The target was the central domain of Saccharomyces cerevisiae TFIIS (transcription elongation factor S-II), a protein that helps stalled RNA polymerase II resume transcription. The site, addressed by an antibody Fv, comprised an acidic loop ending in histidine and proline, the following helix, and a neighbouring helix with its trailing loop.

Target sequence: LRDQVLKALYDVLAKESEHPPQSILHTAKAIESEMNKVNNCDTNEAAYKARYRIIYSNVISKNNPDLKHKIANGDITPEFLATCDAKDLAPAPLKQKIEEIAKQNLYNAQGATIERS

Starting Fv: VH: QVQLQQSGPRLVRPSQTLSLTCAISGDSVSSKGSRWSWIRQSPSRGLEWLGRTYYKSKWYNDYAVSVKSRITVNPDTSRNQFTLQLNSVTPEDTALYYCARQLRGRNGEVLYNFDYWGQGTLVTVSS VL: QSALTQPASVSGSPGQSITISCTGTSSNIGLYNYVNWYQQHPDKAPKVLLYEVSKRPSGVSSRFSGSKSGNTASLTISGLQAEDQADYHCSSYAIRGRFVFGGGTKLTVL

In silico complex, binder last:
Amino acid sequence: LRDQVLKALYDVLAKESEHPPQSILHTAKAIESEMNKVNNCDTNEAAYKARYRIIYSNVISKNNPDLKHKIANGDITPEFLATCDAKDLAPAPLKQKIEEIAKQNLYNAQGATIERS
Amino acid sequence: QVQLQQSGPRLVRPSQTLSLTCAISGDSVSSKGSRWSWIRQSPSRGLEWLGRTYYKSKWYNDYAVSVKSRITVNPDTSRNQFTLQLNSVTPEDTALYYCARQLRGRNGEVLYNFDYWGQGTLVTVSS
Amino acid sequence: QSALTQPASVSGSPGQSITISCTGTSSNIGLYNYVNWYQQHPDKAPKVLLYEVSKRPSGVSSRFSGSKSGNTASLTISGLQAEDQADYHCSSYAIRGRFVFGGGTKLTVL
Repeated sequence: LRDQVLKALYDVLAKESEHPPQSILHTAKAIESEMNKVNNCDTNEAAYKARYRIIYSNVISKNNPDLKHKIANGDITPEFLATCDAKDLAPAPLKQKIEEIAKQNLYNAQGATIERS
Repeated sequence: QVQLQQSGPRLVRPSQTLSLTCAISGDSVSSKGSRWSWIRQSPSRGLEWLGRTYYKSKWYNDYAVSVKSRITVNPDTSRNQFTLQLNSVTPEDTALYYCARQLRGRNGEVLYNFDYWGQGTLVTVSS
Repeated sequence: QSALTQPASVSGSPGQSITISCTGTSSNIGLYNYVNWYQQHPDKAPKVLLYEVSKRPSGVSSRFSGSKSGNTASLTISGLQAEDQADYHCSSYAIRGRFVFGGGTKLTVL
């Protein structure tokens, strides 16, 4: 099952991608690994499959054309995909969440040089 | 033959927004085969890729992690150019800024070379 | 602090061969064959010299060659000439759509 999920994730992420195959494969492997870490395929197959369906259905959605691009470029992490609520993958909530993460990352990087942390 | 023409030197105060323009001749900013990048160069950091814009089925952007929260790269199809906006600049943003083109390879191949470069724009951030 | 490590300077005499190294990680040079080299003369923009490790664009002399092993790419210039005196930059594609550069190497031809 895990190999089938990995192939499906690769295929959908690679279609018309700006990124080379090795980069897409690396990303697909990371996503599948986090899915299995959160919901072990051998001991919790139903939850593993449910997570797969959430990710796959949103990646192919016509209503969310940016999602696979942002997955491939690292704006959306494998850890987020493995654990997020399905509603967080909708276009508006996702855009807002990515902006919040980017601002927090900049603030944390600058916080090492700023006295108010 | 492709040429990239950049605006002249800039002096910007800390905390302000840097804006640069790169005009394109011999290609279209909306060409599906082209990617439009900003790269900067400083003595302490060397060359540093900042981000890009390009058109496929829609407009896309990719940004370097170090500047992602501050950078915007926008096309201007009516003037056949693209711009860099970098917010909240500090003296560490002082550099020579280049615009550059990258061609997408065929059949999923990605070349990742920058084949045409602008002449460079010196940007100084100081009070 | 560049993502790829190059020597700060190298020198050679006309007619000699020199090699410039570029060391990265398993997330860039070690993973992909998308290593590029750029030549930059003073007050000029960089110019692509090699791409995909070892491929030369039209008009680039066969004196320039490239290779890679593990996490290290190399540019070799044979038959060194005075006009080869310039800065040389390596770059690589990195995971998640990033482009990284070396710190640059100043070549002096004596």

All structures and rankings were computed, describing predicted interface quality without support from experiment. Numbering is sequential along each chain; antibody residues carry VH or VL, and unprefixed residues belong to the target.

Initially, VH Arg35, VH Arg52 and VH Arg104 formed salt bridges with Glu18. Tyrosines from both chains gathered around Pro20, while CDR-L3 reached across to Asn73.

## Variant 1: VH 56, VL 96

VH p.Lys56Arg/VL p.Arg96Ser ranked level with the starting design, which remained the baseline. VH Arg56 kept the hydrogen bond to the Glu16 backbone and gained a salt bridge with Glu18, but VH Arg104 lost its own. The small serine gave up packing against Asn73 and Gly74. Gains and losses may have cancelled.

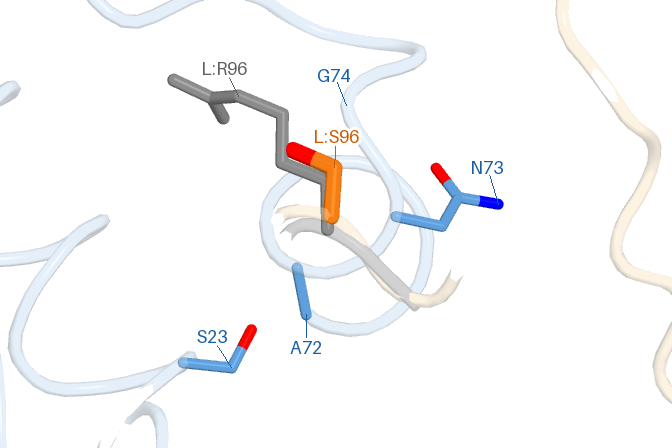
VL p.Arg96Ser beside Ser23, Ala72, Asn73 and Gly74, with the old side chain overlaid in gray, the new in orange and target residues in blue. These views use one predicted model apiece and draw its polar contacts as dashes; only those that persist from model to model count as bonds in the text.

## Variant 2: VL 93, 97 and 98

Predicted affinity was lower with VL p.Tyr93His/p.Gly97Asp/p.Arg98Thr, and the baseline stood. No reliable pose emerged. VL Tyr93 had hydrogen-bonded to His19 and Ser23, and VL Arg98 to the Asn73 backbone. Shorter replacements may have fallen out of reach, and losing glycine may have strained the loop.

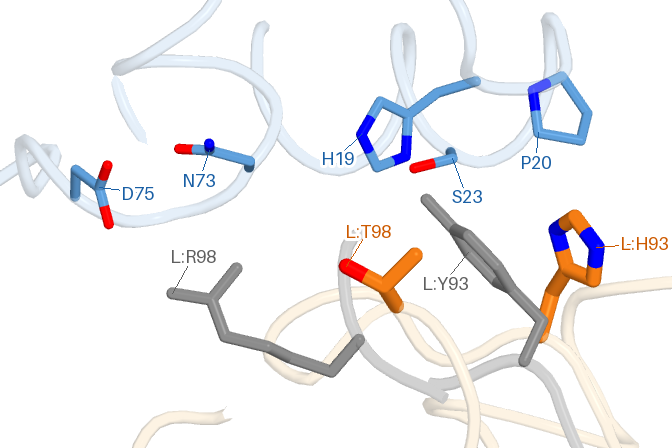
VL p.Tyr93His/p.Arg98Thr with His19, Pro20, Ser23, Asn73 and Asp75.

## Variant 3: VH 61

VH p.Asn61His left predicted affinity essentially unchanged and was not kept. The asparagine's backbone had hydrogen-bonded to His69, whereas histidine only grazed it. VL Arg98 also lost its bond to Asn73, perhaps offset by new VH packing against Glu18, Asp66 and Asn73.

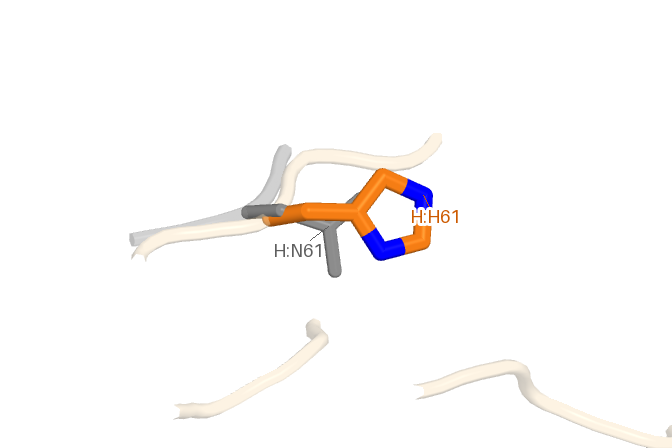
VH p.Asn61His, with no target residue near enough to show.

## Variant 4: VH 110 and 112, VL 96

VH p.Val110Ile/p.Tyr112Asn/VL p.Arg96Ser ranked worse and was discarded. The complex could not be modelled with confidence. VH Tyr112 had covered Pro20 and hydrogen-bonded to the Glu18 backbone. Because aromatic faces suit proline rings, losing this one was a plausible cause, although the change was not tested alone.

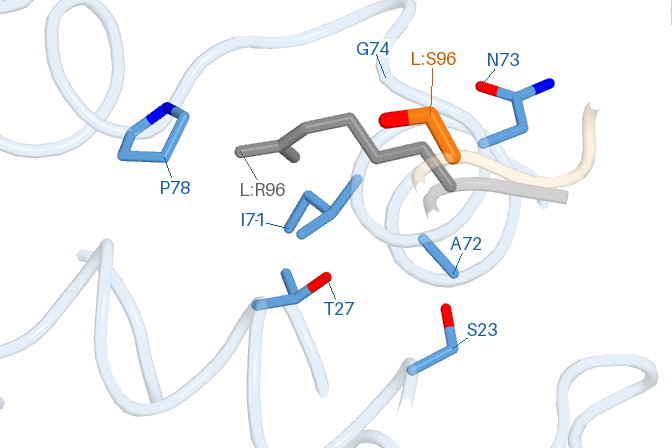
VL p.Arg96Ser near Ser23, Thr27, Asn73 and Gly74.

## Variant 5: VL 96

VL p.Arg96Tyr gave a predicted gain and became the baseline. Tyrosine lay against Asn73 and Gly74 as arginine had, while VL Tyr93 lost its packing with Ser23. A flat ring may suit the exposed backbone around a glycine, but the contacts alone did not explain the gain.

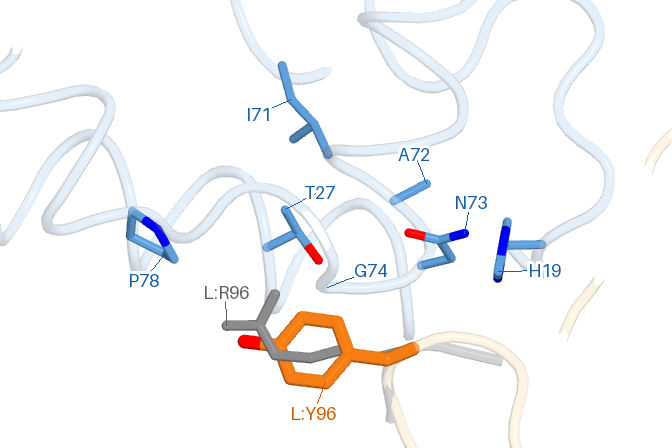
VL p.Arg96Tyr overlaid near His19, Thr27, Asn73 and Gly74.

## Variant 6: VL 95

With VL p.Ile95Tyr, the ranking held steady and the baseline stayed. The larger side chain retained contact with His26 and reached Ile114. Elsewhere, VH Tyr112 came away from Pro20 and VH Arg104 lost its bond to the Ser17 backbone, suggesting a trade of central contacts for peripheral ones.

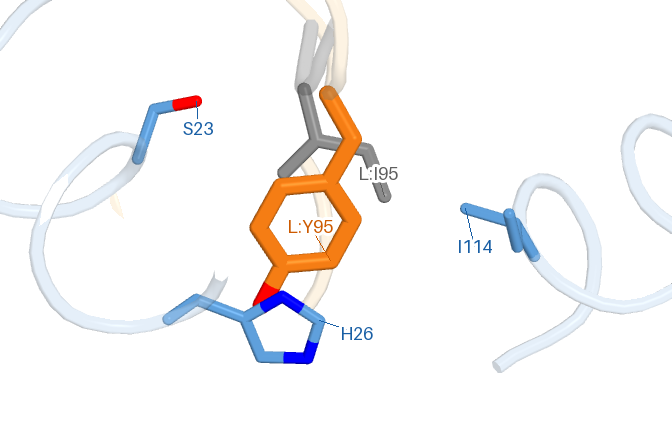
VL p.Ile95Tyr overlaid beside Ser23, His26 and Ile114.

## Variant 7: VH 110 and 112, VL 95

VH p.Val110Leu/p.Tyr112Phe/VL p.Ile95Leu ranked better, and all three changes were carried forward. In CDR-H3, where valine had lacked a stable contact, VH Leu110 rested against Glu18, His19 and Pro20. VH Phe112 still covered Pro20 without the hydroxyl, and VL Leu95 touched Ser23 as well as His26. Closer nonpolar fit probably helped, though no single change could be credited.

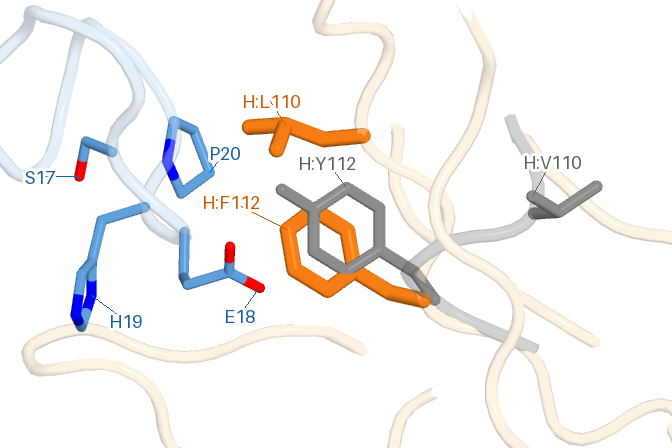
VH p.Val110Leu/p.Tyr112Phe overlaid beside Ser17, Glu18, His19 and Pro20.

## Variant 8: VL 96

The reversion VL p.Tyr96Arg ranked about the same, so tyrosine stayed. Arginine preserved packing with Asn73 and Gly74 but lost that with His26, while its backbone and VL Tyr93 gained hydrogen bonds to Ser23. Tyrosine's earlier advantage apparently depended on its surroundings.

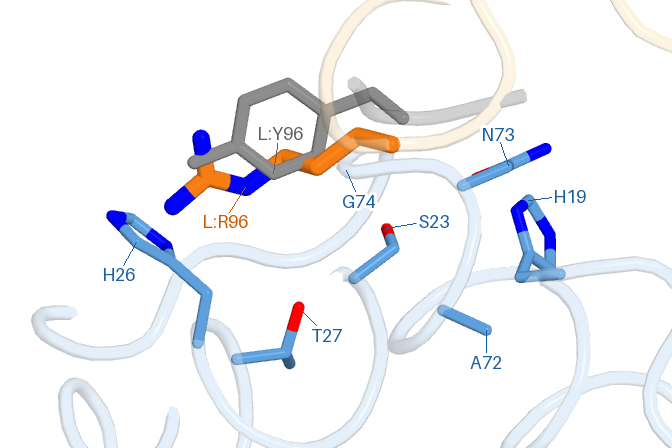
VL p.Tyr96Arg near Ser23, His26, Asn73 and Gly74.

## Variant 9: VL 98

Predicted affinity was higher with VL p.Arg98Phe, which entered the baseline. A hydrogen bond to the Asn73 backbone gave way to packing against His19 and Asn73, whose flat imidazole and amide groups may favor an aromatic partner. VL Tyr93 and VL Tyr96 gained hydrogen bonds to Ser23 and Thr27, respectively, although VH Asn61 lost its bond to His69.

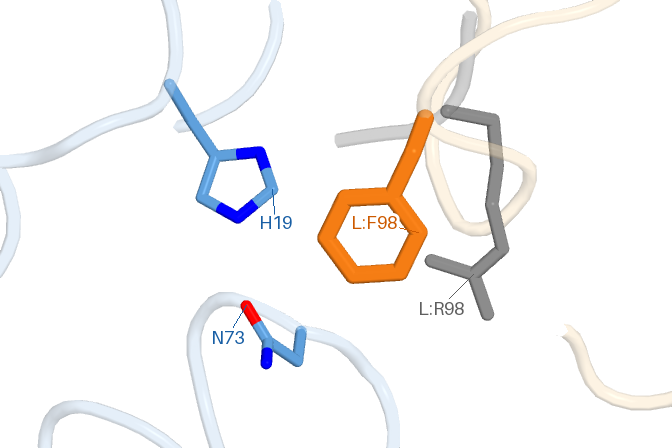
VL p.Arg98Phe with His19 and Asn73.

## Variant 10: VH 52 and 61

VH p.Arg52Asn/p.Asn61Ser brought a large predicted loss and was dropped. No dependable pose was obtained. In the baseline, VH Arg52 only brushed Glu18, and VH Asn61 scarcely met His69 and Asn73, so direct contacts explained little. The arginine may have supplied nearby positive charge or supported CDR-H2.

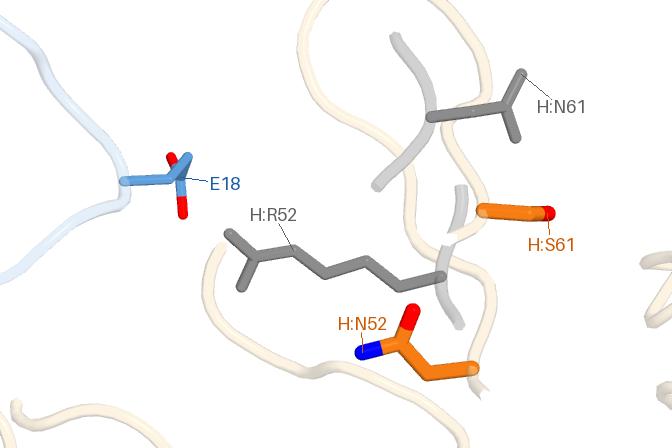
VH p.Arg52Asn/p.Asn61Ser with Glu18.

## Variant 11: VH 35 and 58

VH p.Arg35His/p.Lys58Asn ranked far worse, leaving the baseline in place. The salt bridges from VH Arg35 to Glu18 and VH Lys58 to Asp66 both became hydrogen bonds. The pose moved, and VH Leu110 lost its packing with Glu18 and His19. Largely neutral donors seemed poor substitutes for cations opposite these carboxylates.

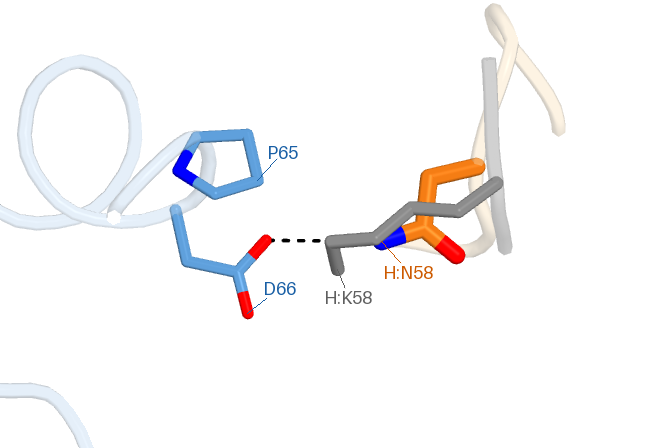
VH p.Lys58Asn with Pro65 and Asp66.

## Variant 12: VH 33, VL 31

VH p.Gly33Ile/VL p.Leu31Glu yielded a slight predicted gain and was adopted. Neither residue at VH 33 contacted the target consistently. VL Glu31 kept leucine's packing with Gln22 and added a hydrogen bond through its own backbone. The pose shifted, and VH Asn61 regained its bond to His69, so the benefit may have reflected seating more than charge.

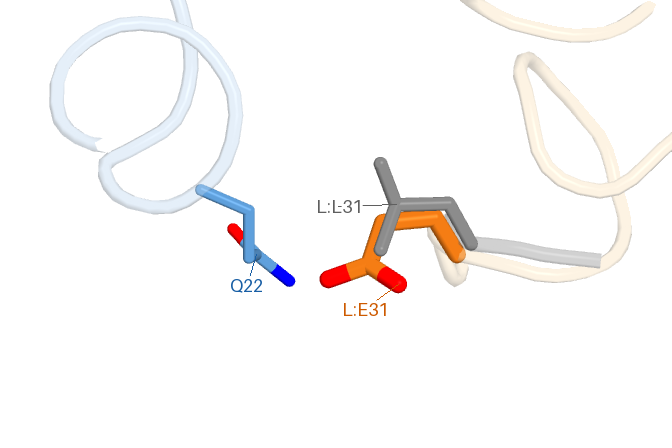
VL p.Leu31Glu with Gln22.

## Variant 13: VH 54, VL 98

Predicted affinity was much lower for VH p.Tyr54Gln/VL p.Phe98Thr, which was set aside. Glutamine replaced ring packing against Glu18 with a hydrogen bond, and threonine lost contact with His19 and Asn73. VH Lys56 also lost its bonds to Glu16 and Glu18, while VH Asp62 came close to the like-charged Glu18. Lost aromatic surface and repulsion may both have contributed.

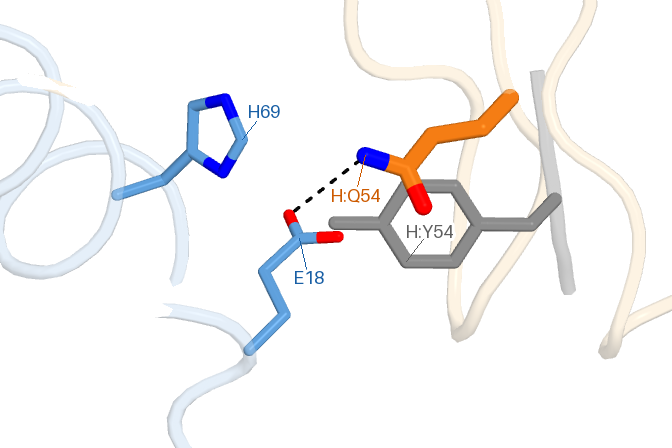
VH p.Tyr54Gln with Glu18 and His69.

## Variant 14: VH 104 and 112, VL 32

VH p.Arg104Asn/p.Phe112Arg/VL p.Tyr32Met ranked far worse and was not retained. Its pose was uncertain. The changes removed a salt-bridge partner of Glu18, the phenyl ring over Pro20 and a tyrosine spanning Pro20, Gln22 and Ser23. Charge pairing and shape fit probably suffered together.

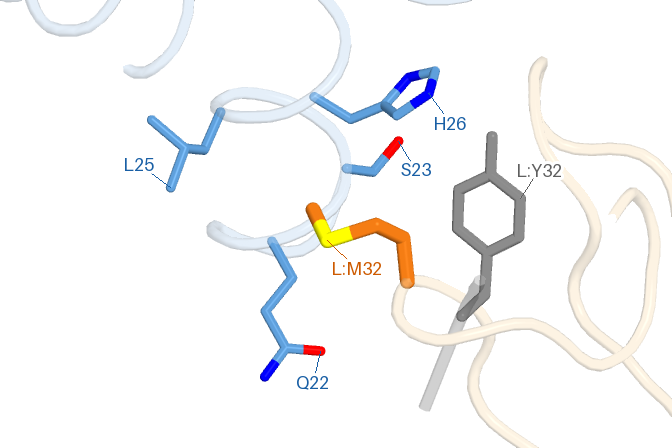
VL p.Tyr32Met overlaid beside Gln22, Ser23, Leu25 and His26.

## Variant 15: VH 56, VL 95 and 98

VH p.Lys56Gly/VL p.Leu95Thr/p.Phe98Leu produced a large predicted loss, and the baseline was kept. Glycine could not replace lysine's bonds to the Glu16 backbone and Glu18. VL Thr95 merely skimmed Ser23 and His26, and VL Leu98 reached His19 but no longer Asn73. Each smaller side chain surrendered contacts, but their shares in the loss were unresolved.

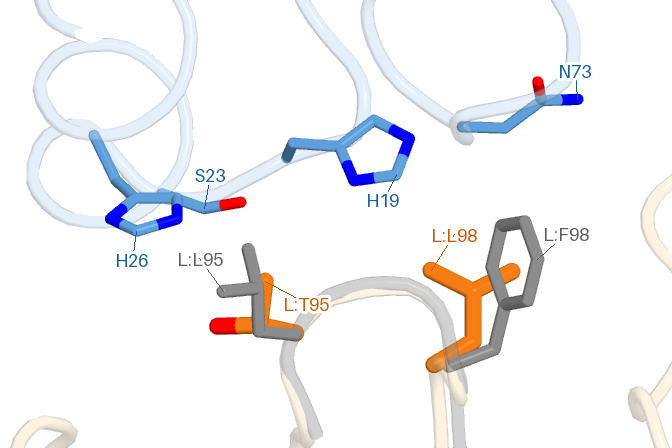
VL p.Leu95Thr/p.Phe98Leu with His19, Ser23, His26 and Asn73.

## The resulting design

Variant 12 was the best overall, ranking far better than the start, with a confidently predicted interface. It carried VH p.Gly33Ile/p.Val110Leu/p.Tyr112Phe and VL p.Leu31Glu/p.Ile95Leu/p.Arg96Tyr/p.Arg98Phe.

Final Fv: VH: QVQLQQSGPRLVRPSQTLSLTCAISGDSVSSKISRWSWIRQSPSRGLEWLGRTYYKSKWYNDYAVSVKSRITVNPDTSRNQFTLQLNSVTPEDTALYYCARQLRGRNGELLFNFDYWGQGTLVTVSS VL: QSALTQPASVSGSPGQSITISCTGTSSNIGEYNYVNWYQQHPDKAPKVLLYEVSKRPSGVSSRFSGSKSGNTASLTISGLQAEDQADYHCSSYALYGFFVFGGGTKLTVL

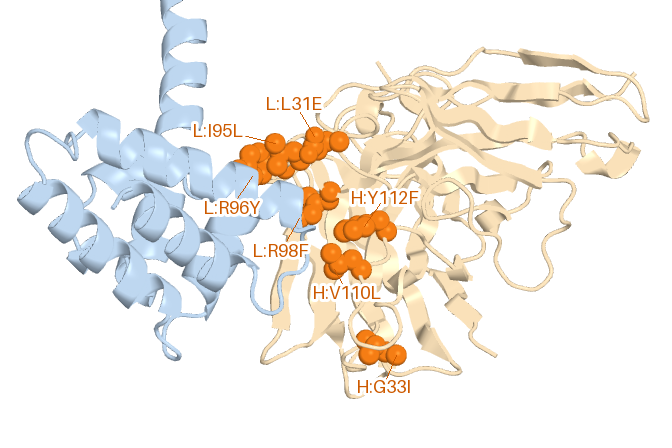
The final complex, with the target pale blue, the Fv pale orange and side chains differing from the start as orange spheres.

The predictions favored positive charge opposite the target's acids: VH Arg35, VH Lys56 and VH Arg104 around Glu18, with VH Arg52 nearby, and VH Lys58 facing Asp66. VH Lys68 paired with Asp75 but was never varied.

They also favored aromatic and nonpolar cover beside those charges. Rings at VH 112 and VL 32, 34 and 93 surrounded Pro20, VH Tyr54 flanked Glu18, and leucines at VH 110 and VL 95 fitted the loop and adjoining helix. Single changes supported phenylalanine at VL 98, against His19 and Asn73, and less consistently tyrosine at VL 96.

The changes to avoid, judged from variants that combined several, were neutralizing the basic VH residues and replacing the central rings with smaller or more polar side chains. In these models, a new hydrogen bond did not rescue variants that gave up salt bridges at Glu18 along with nearby packing.